# Tuning a nanobody against a head decoration protein

The starting design is a 118-residue nanobody that sits across helices, strands and loops of its target, a head decoration protein from Oxalobacteraceae.

Target sequence: MTDYTKAAARADASLRRKGGLVTLRRETQPDYDPGTGGPVPGTGGQADYIGTGVKLNYNQDDIDGTLIKQGDQQLLLSPLQRDGTKMPTPSTSDTVLIGAKAYTIADVINLEPTDVALLYTLQLRGV

Starting design: QVQLVESGGGLVQPGGSLRLSCVASGFTRSFIGMNWFRQAPGKEREFVAGVIVVFDVTYYADSVKGRFTVSRDDAKNTVYLQMNSLKPEDTGVYYCKRIGLGRSRVLWGQGTQVTVSS

Co-folded model of the target and the binder:
């Protein structure tokens, strides 16, 4: 079977051998209740998605001070969480945690030739 | 400056073979993936086959599996698509697409025509 699920699993296996733990942290704002003028209880929150990835430096040739800034890093992120479930598609509003450091996401490019992600590539920026 | 150029298309009879090449110039770093797409007249561009280069993982659309093979020659910065047992429905313009690291993240080639006809 050469379906995309097998390719994603092989990419994940490679990242587990070469990389380390990466947390994708997603926060959602509570819904607004116009009747009370405040948040709807039980909406919003924080979710952590634990996966694996490899962090890479940008070459100096790539740093231009606008799109790619000094100190930016690249992350190859598994399409699967550590528990084997799908890693949600990252967005620029998510936070990445690696060890004791937090990063914002400046850009995301998915390797997703159809509807199955095979690999996420992220441009990280320190907080 | 990064460029992708496809070649190797042509006219071939059903059951025949062709080998397409996608040559990358200006690459100084590894790239993540290379995908082949095709587009028949009046149809949307569709995925054919690809490779996650960094992990050497290949994958294929069901319609070409067992007939098409992706391979690489890293010394030449070239990805190949070997197409065997060609059928009229394989007719179209074949494009390569690169997913890379750094500034040139996504790049498409110009395409090469493949025509399978008696």
């Amino acid at each position: 079977m050469t379906d995309y699920t097998k390719a994603a699993a092989r990419a994940d296996a490679s990242l587990r051998r070469k990389g380390g733990l990466v947390t994708l942290r997603r926060e959602t704002q509570p819904d607004y209740d116009p009747g009370t003028g405040g948040p709807v209880p039980g909406t919003g929150g924080q979710a952590d998605y634990i996966g694996t990835g490899v962090k890479l430096n940008y070459n100096q040739d790539d740093i231009d001070g606008t799109l790619i800034k000094q100190g930016d890093q690249q992350l190859l992120l598994s399409p699967l969480q550590r528990d084997g479930t799908k890693m949600p598609t990252p967005s620029t509003s998510d936070t990445v945690l690696i060890g004791a450091k937090a990063y914002t996401i400046a850009d995301v490019i998915n390797l997703e030739p159809t509807d199955v992600a095979l690999l996420y590539t992220l441009q990280l920026r320190g907080v | 400056q990064v460029q992708l150029v496809e070649s190797g298309g042509g006219l071939v009879q059903p059951g025949g073979s062709l080998r397409l090449s996608c040559v990358a110039s200006g690459f100084t770093r590894s790239f993540i993936g290379m995908n082949w797409f095709r587009q028949a007249p009046g149809k949307e561009r569709e995925f054919v086959a690809g490779v996650i280069v960094v992990f050497d993982v290949t994958y294929y659309a069901d319609s070409v599996k067992g007939r098409f093979t992706v391979s690489r020659d890293d010394a030449k910065n070239t990805v190949y698509l070997q197409m065997n047992s060609l059928k009229p429905e394989d007719t179209g313009v074949y494009y390569c697409k690169r997913i890379g690291l750094g500034r040139s993240r996504v790049l498409w080639g110009q395409g090469t025509q493949v025509t399978v006809s008696s």

The binder's CDR2 loop lays F55, V57 and Y59 along the target helix spanning Y4 to L15, with framework residue F47 alongside. CDR1 touches target T121, while CDR3 reaches target D64, Q74, D107, I109 and L111. Numbering runs sequentially along each chain, and mutated positions are always the binder's.

Every structure and every effect on binding described here is computed, not measured. Each design is compared with the parent sequence, meaning the best one so far.

## Design 1

Problem: Binder V57 touches target A7 and R10, while binder R105 forms a salt bridge with target D107 and rests on I109. What follows from V to I at position 57 and R to K at position 105?

Solution: The design is predicted to bind better and becomes the parent sequence. The longer I57 also reaches target A11. K105 keeps both partners and adds a hydrogen bond to target Q123. Either mutation could explain the gain.

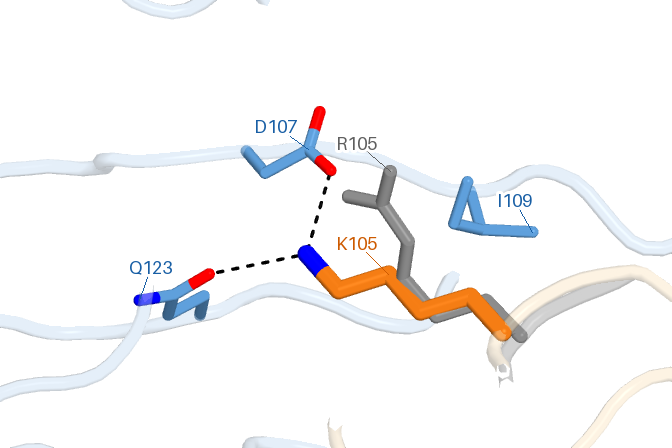
R to K at position 105 beside target D107, I109 and Q123, with the old side chain gray, the new one orange and target residues blue. In every panel, a dashed line is a polar contact in that particular model; the text goes by what most predictions agree on, which may be fewer bonds.

## Design 2

Problem: Binder R29 grazes target N59, binder I52 rests on target L111, and binder K105 engages target D107, I109 and Q123. How do R to K at position 29, I to F at position 52 and K to R at position 105 fare?

Solution: They rank far worse and are dropped. F52 touches target A11, L111 and L119, but K29 and R105 have no lasting partners. The bulky ring may disturb the fit, though its effect is not isolated.

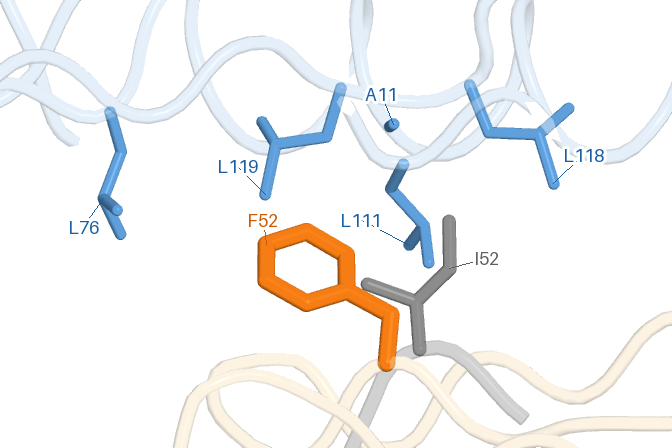
I to F at position 52, with target A11, L111 and L119.

## Design 3

Problem: Binder F55 lies against target A11, S14, L15 and L119. What does F to H at position 55 do?

Solution: Computed binding goes down sharply, so F55 stays. Histidine hydrogen-bonds to target S14 but loses L119. A smaller, more polar ring probably suits this largely hydrophobic patch poorly, even with an added hydrogen bond.

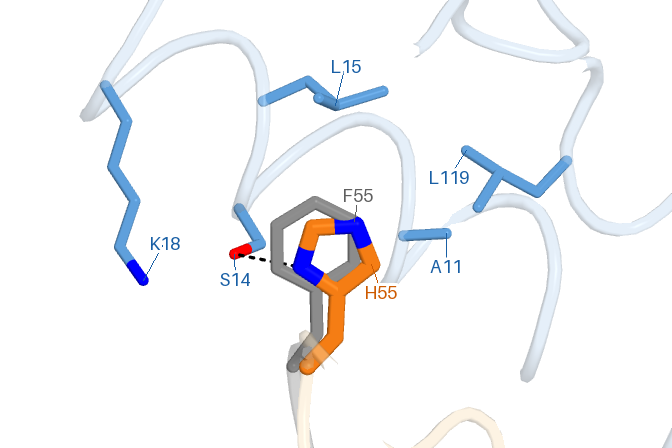
F to H at position 55, with target A11, S14, L15 and L119.

## Design 4

Problem: Binder L101 leans on target Q74. What happens with L to I at position 101?

Solution: The design scores above the parent sequence and replaces it. I101 settles against target Y58, D62, I68 and I109. Binder S30 gains hydrogen bonds to target N59 and D62, and binder V54 meets target L76. Leucine and isoleucine are equal in size, so branching nearer the backbone probably changes how the loop sits.

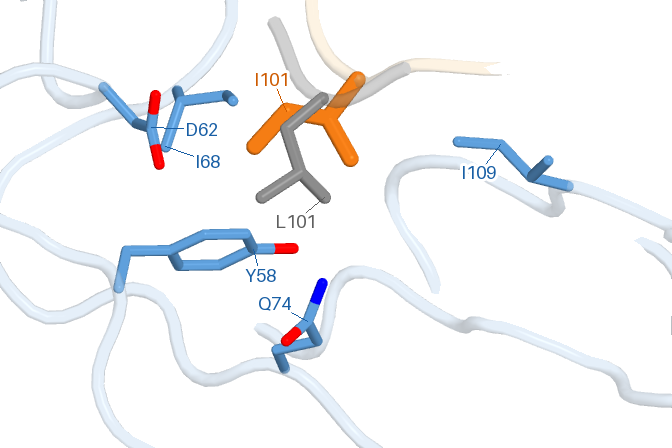
L to I at position 101, the old binder overlaid on the new pose, with target Y58, D62, I68, Q74 and I109.

## Design 5

Problem: Binder V54 contacts target L76. How does V to I at position 54 compare?

Solution: It ranks worse, and valine remains. I54 still touches only target L76, while binder S30 loses hydrogen bonds to target N59 and D62. The extra bulk may nudge the binder without finding a new partner.

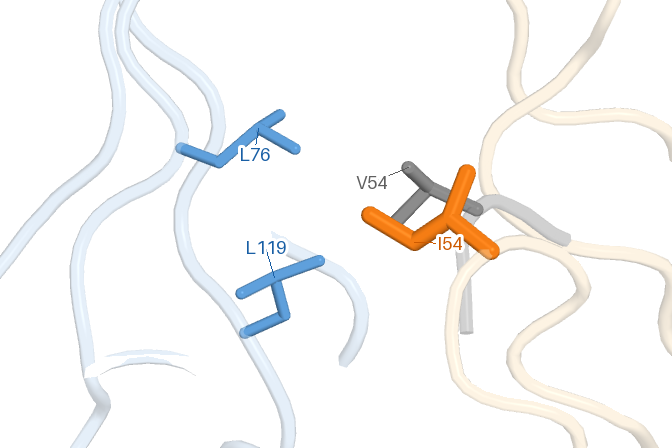
V to I at position 54, with target L76 and L119.

## Design 6

Problem: Binder V54 rests on target L76, and binder G102 skims target L67 and I68. What comes of V to S at position 54 and G to I at position 102?

Solution: Computed binding is about unchanged, and the parent sequence stands. I102 presses against target L67 and I68, whereas S54 only brushes target K18 and L76. A gain at one site may offset a loss at the other.

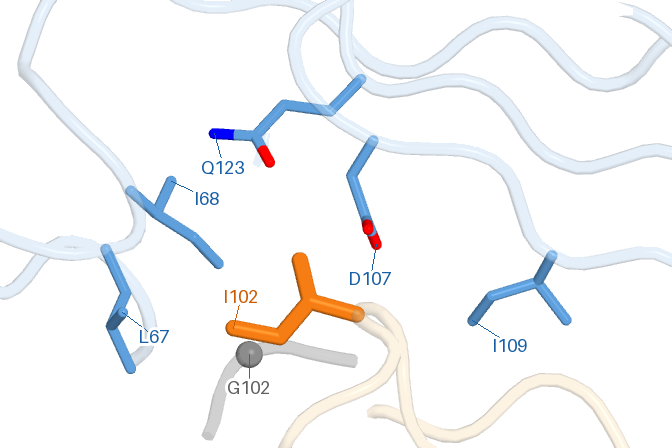
G to I at position 102, with target L67, I68 and D107.

## Design 7

Problem: Binder S30 hydrogen-bonds to target N59 and D62, and binder N35 just reaches target L111 and P113. What is the effect of S to L at position 30 and N to M at position 35?

Solution: The pair underperforms in silico and is discarded. M35 sits against target P113, but L30 has no stable contact. Losing serine's hydrogen bonds is a plausible cause, although methionine could contribute.

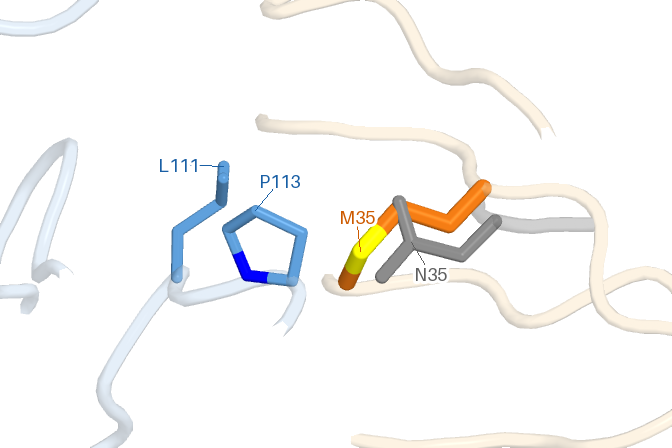
N to M at position 35, with target L111 and P113.

## Design 8

Problem: Binder K105 pairs with target D107 and touches I109. Does K to R at position 105 change the prediction?

Solution: The design ranks about level, so the parent sequence is retained. Arginine keeps the same salt bridge and packing partners, suggesting that either positive side chain serves here.

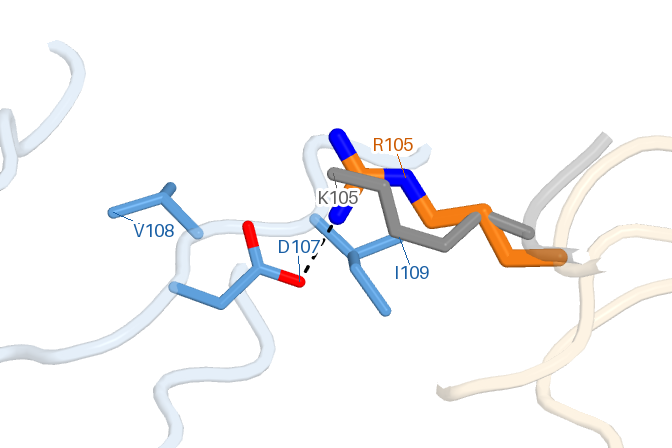
K to R at position 105, with target D107, V108 and I109.

## Design 9

Problem: Binder R29 hydrogen-bonds to the backbone of target D62, binder I52 touches target L111 and L118, and binder F55 covers target A11, S14 and L15. What about R to N at position 29, I to V at position 52 and F to Y at position 55?

Solution: The design is predicted to bind far worse and is set aside. It cannot be placed reliably on the target, so contacts cannot explain the drop.

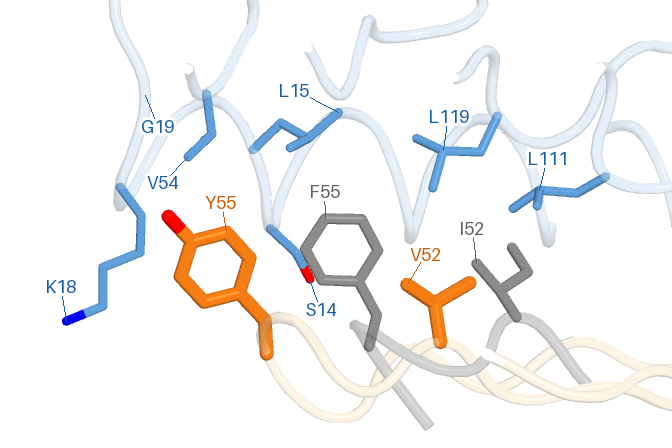
F to Y at position 55 and I to V at position 52, with target S14, L15, L111 and L119.

## Design 10

Problem: Binder G100 makes glancing contact with target I109. How does G to S at position 100 fare?

Solution: It scores below the parent sequence, and glycine stays. S100 finds no lasting partner, and neighboring binder I101 loses target D62 and I68. Glycine may permit a backbone shape that keeps this neighbor seated.

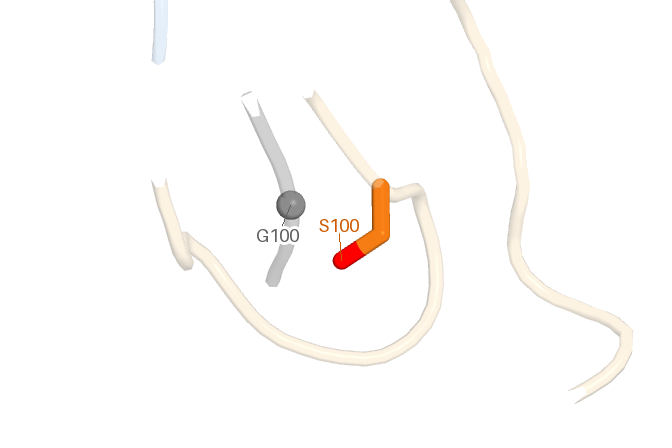
G to S at position 100, with no target residue near enough to draw.

## Design 11

Problem: Binder G33 grazes target L111, binder G102 skims target L67 and I68, and binder K105 engages target D107 and I109. What results from G to A at position 33, G to I at position 102 and K to R at position 105?

Solution: Computed binding goes up, and all three mutations are carried forward. A33 rests on target L111, and I102 contacts target L67, I68, D107 and Q123. R105 switches partners, forming a salt bridge with target D64, hydrogen-bonding to the D62 backbone and touching I68. Filling the space beside two glycines probably helps, but no single mutation can take the credit.

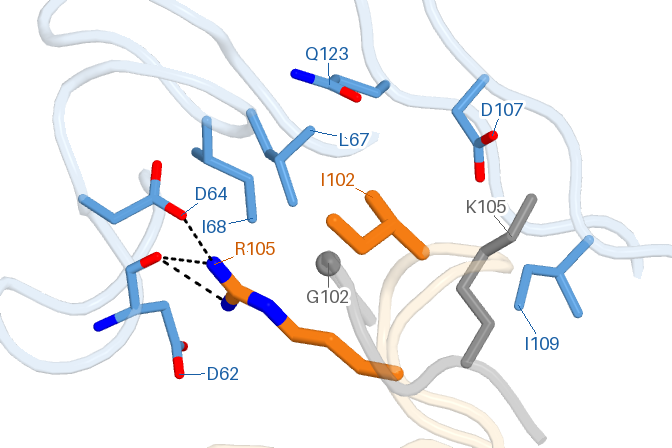
K to R at position 105 and G to I at position 102, with target D62, D64, L67, I68 and D107.

## Design 12

Problem: Binder F27 has no regular partner, binder I32 touches target T121, and binder I57 meets target A7, R10 and A11. What do F to L at position 27, I to T at position 32 and I to T at position 57 do?

Solution: The design ranks worse and is not kept. L27 remains unengaged, T32 only brushes target L119 and T121, and T57 loses target A11. The smaller, polar threonines likely provide less hydrophobic packing.

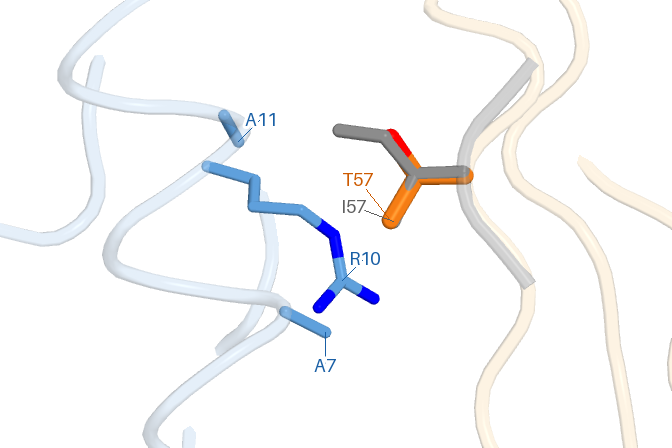
I to T at position 57, with target A7, R10 and A11.

## Design 13

Problem: Binder I32 touches target T121, binder F55 covers target A11, S14, L15 and L119, and binder R105 engages target D62, D64 and I68. What follows from I to P at position 32, F to L at position 55 and R to Y at position 105?

Solution: Computed binding goes down, leaving the parent sequence in place. P32 scarcely reaches target T121, and L55 keeps only target A11 and L15. Y105 hydrogen-bonds to target D64 and lies against L67 and I68. Thinner packing at positions 32 and 55 may be responsible.

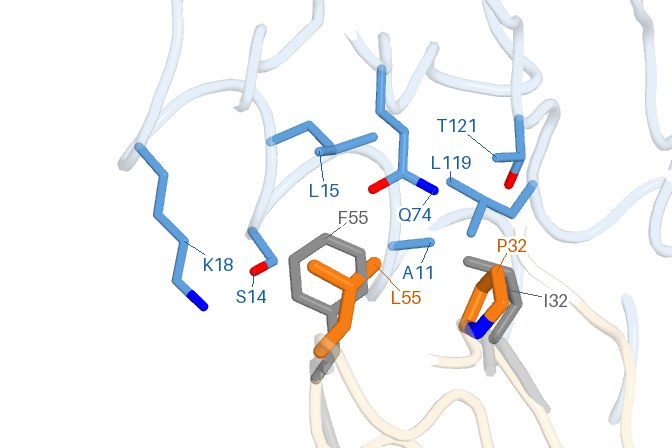
F to L at position 55 and I to P at position 32, with target A11, L15, L119 and T121.

## Design 14

Problem: Binder R105 forms a salt bridge with target D64 and also contacts D62 and I68. What does R to Y at position 105 do alone?

Solution: It scores about the same and is not adopted. Y105 hydrogen-bonds to target D64 and touches L67. The salt bridge therefore seems replaceable, which points to the other two mutations in design 13.

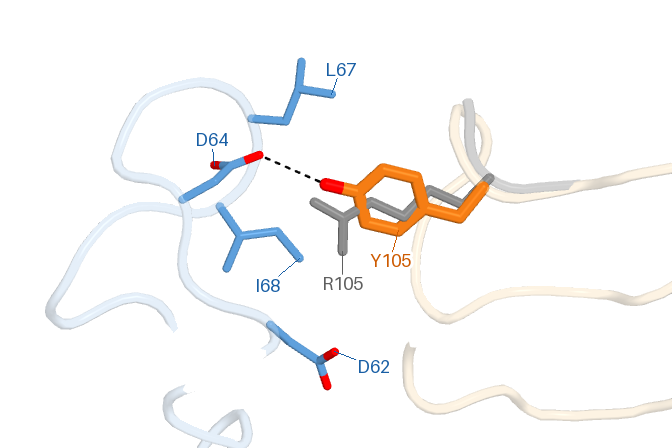
R to Y at position 105, with target D62, D64, L67 and I68.

## Design 15

Problem: Binder S30 hydrogen-bonds to target N59 and D62, binder F55 covers the patch around target L15, and binder Y59 touches target A7, P113 and L118. How do S to N at position 30, F to Y at position 55 and Y to I at position 59 compare?

Solution: They score far below the parent sequence, which stands. N30 bonds only to target D62, and I59 trades target A7 and P113 for Y4. Y55 keeps phenylalanine's contacts, though its hydroxyl may be costly to bury. Any of the three could contribute.

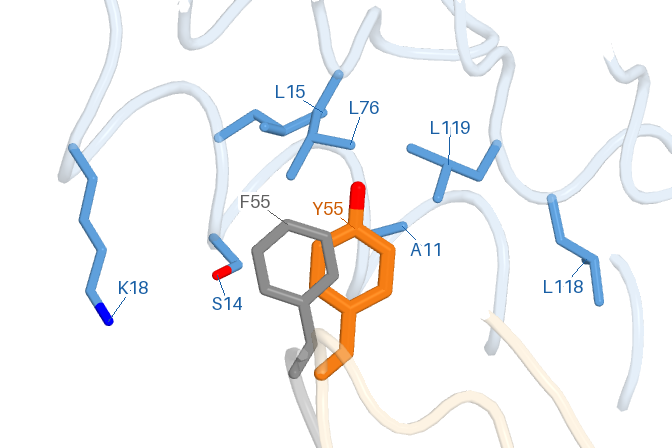
F to Y at position 55, with target A11, S14, L15 and L119.

## Design 16

Problem: Binder I102 sits among target L67, I68, D107 and Q123. What happens with I to Y at position 102?

Solution: The design is predicted to bind worse, so isoleucine stays. Y102 loses target I68, and binder I99, R103 and R105 each give up a contact. The larger ring probably displaces the surrounding loop.

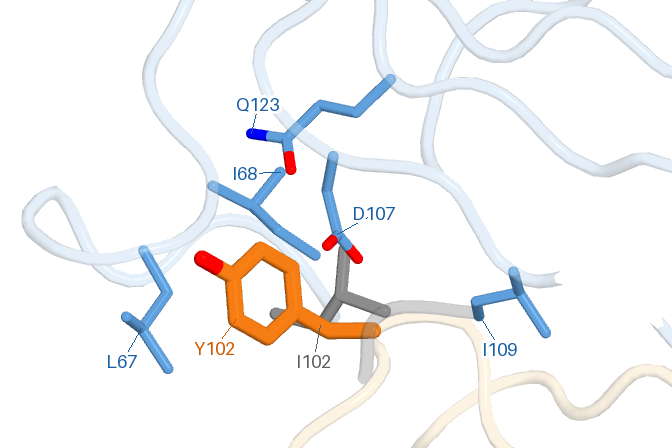
I to Y at position 102, with target L67, I68, D107 and Q123.

## The resulting binder

Design 11 is the best overall. It ranks far better than the starting design, and its interface is predicted with confidence. It carries G to A at position 33, V to I at position 57, L to I at position 101 and G to I at position 102, while position 105 has returned to arginine.

Final sequence: QVQLVESGGGLVQPGGSLRLSCVASGFTRSFIAMNWFRQAPGKEREFVAGVIVVFDITYYADSVKGRFTVSRDDAKNTVYLQMNSLKPEDTGVYYCKRIGIIRSRVLWGQGTQVTVSS

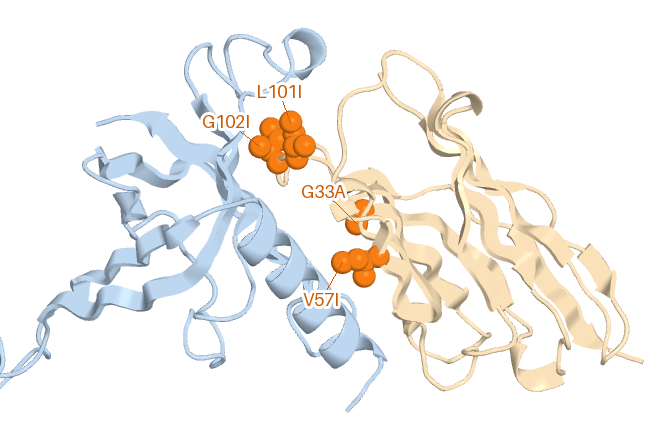
The final complex, with the target pale blue, the binder pale orange and side chains that differ from the start as orange spheres.

## What this target wants

The predictions favor closely fitted hydrophobic side chains in two regions. At the target's first helix and nearby strands, they favor binder phenylalanine at 55 and valine at 54, accompanied by F47, I52, I57 and Y59. Around target I68, they favor binder isoleucines at 101 and 102, preceded by glycine at 100.

In CDR1, the favored pattern is serine at 30 for hydrogen bonds to target N59 and D62, with nonpolar residues at 32 and 33, although these positions change only in combinations. Binder position 105 is more tolerant: arginine, lysine and tyrosine can each engage a target aspartate.

The predictions disfavor histidine at 55, serine at 100 and extra bulk at 54 or 102. Less certainly, they argue against other replacements at 55, changes at 52 or 59, and threonine at 32 or 57. Overall, they tend to reward added packing that leaves the neighboring loops well seated.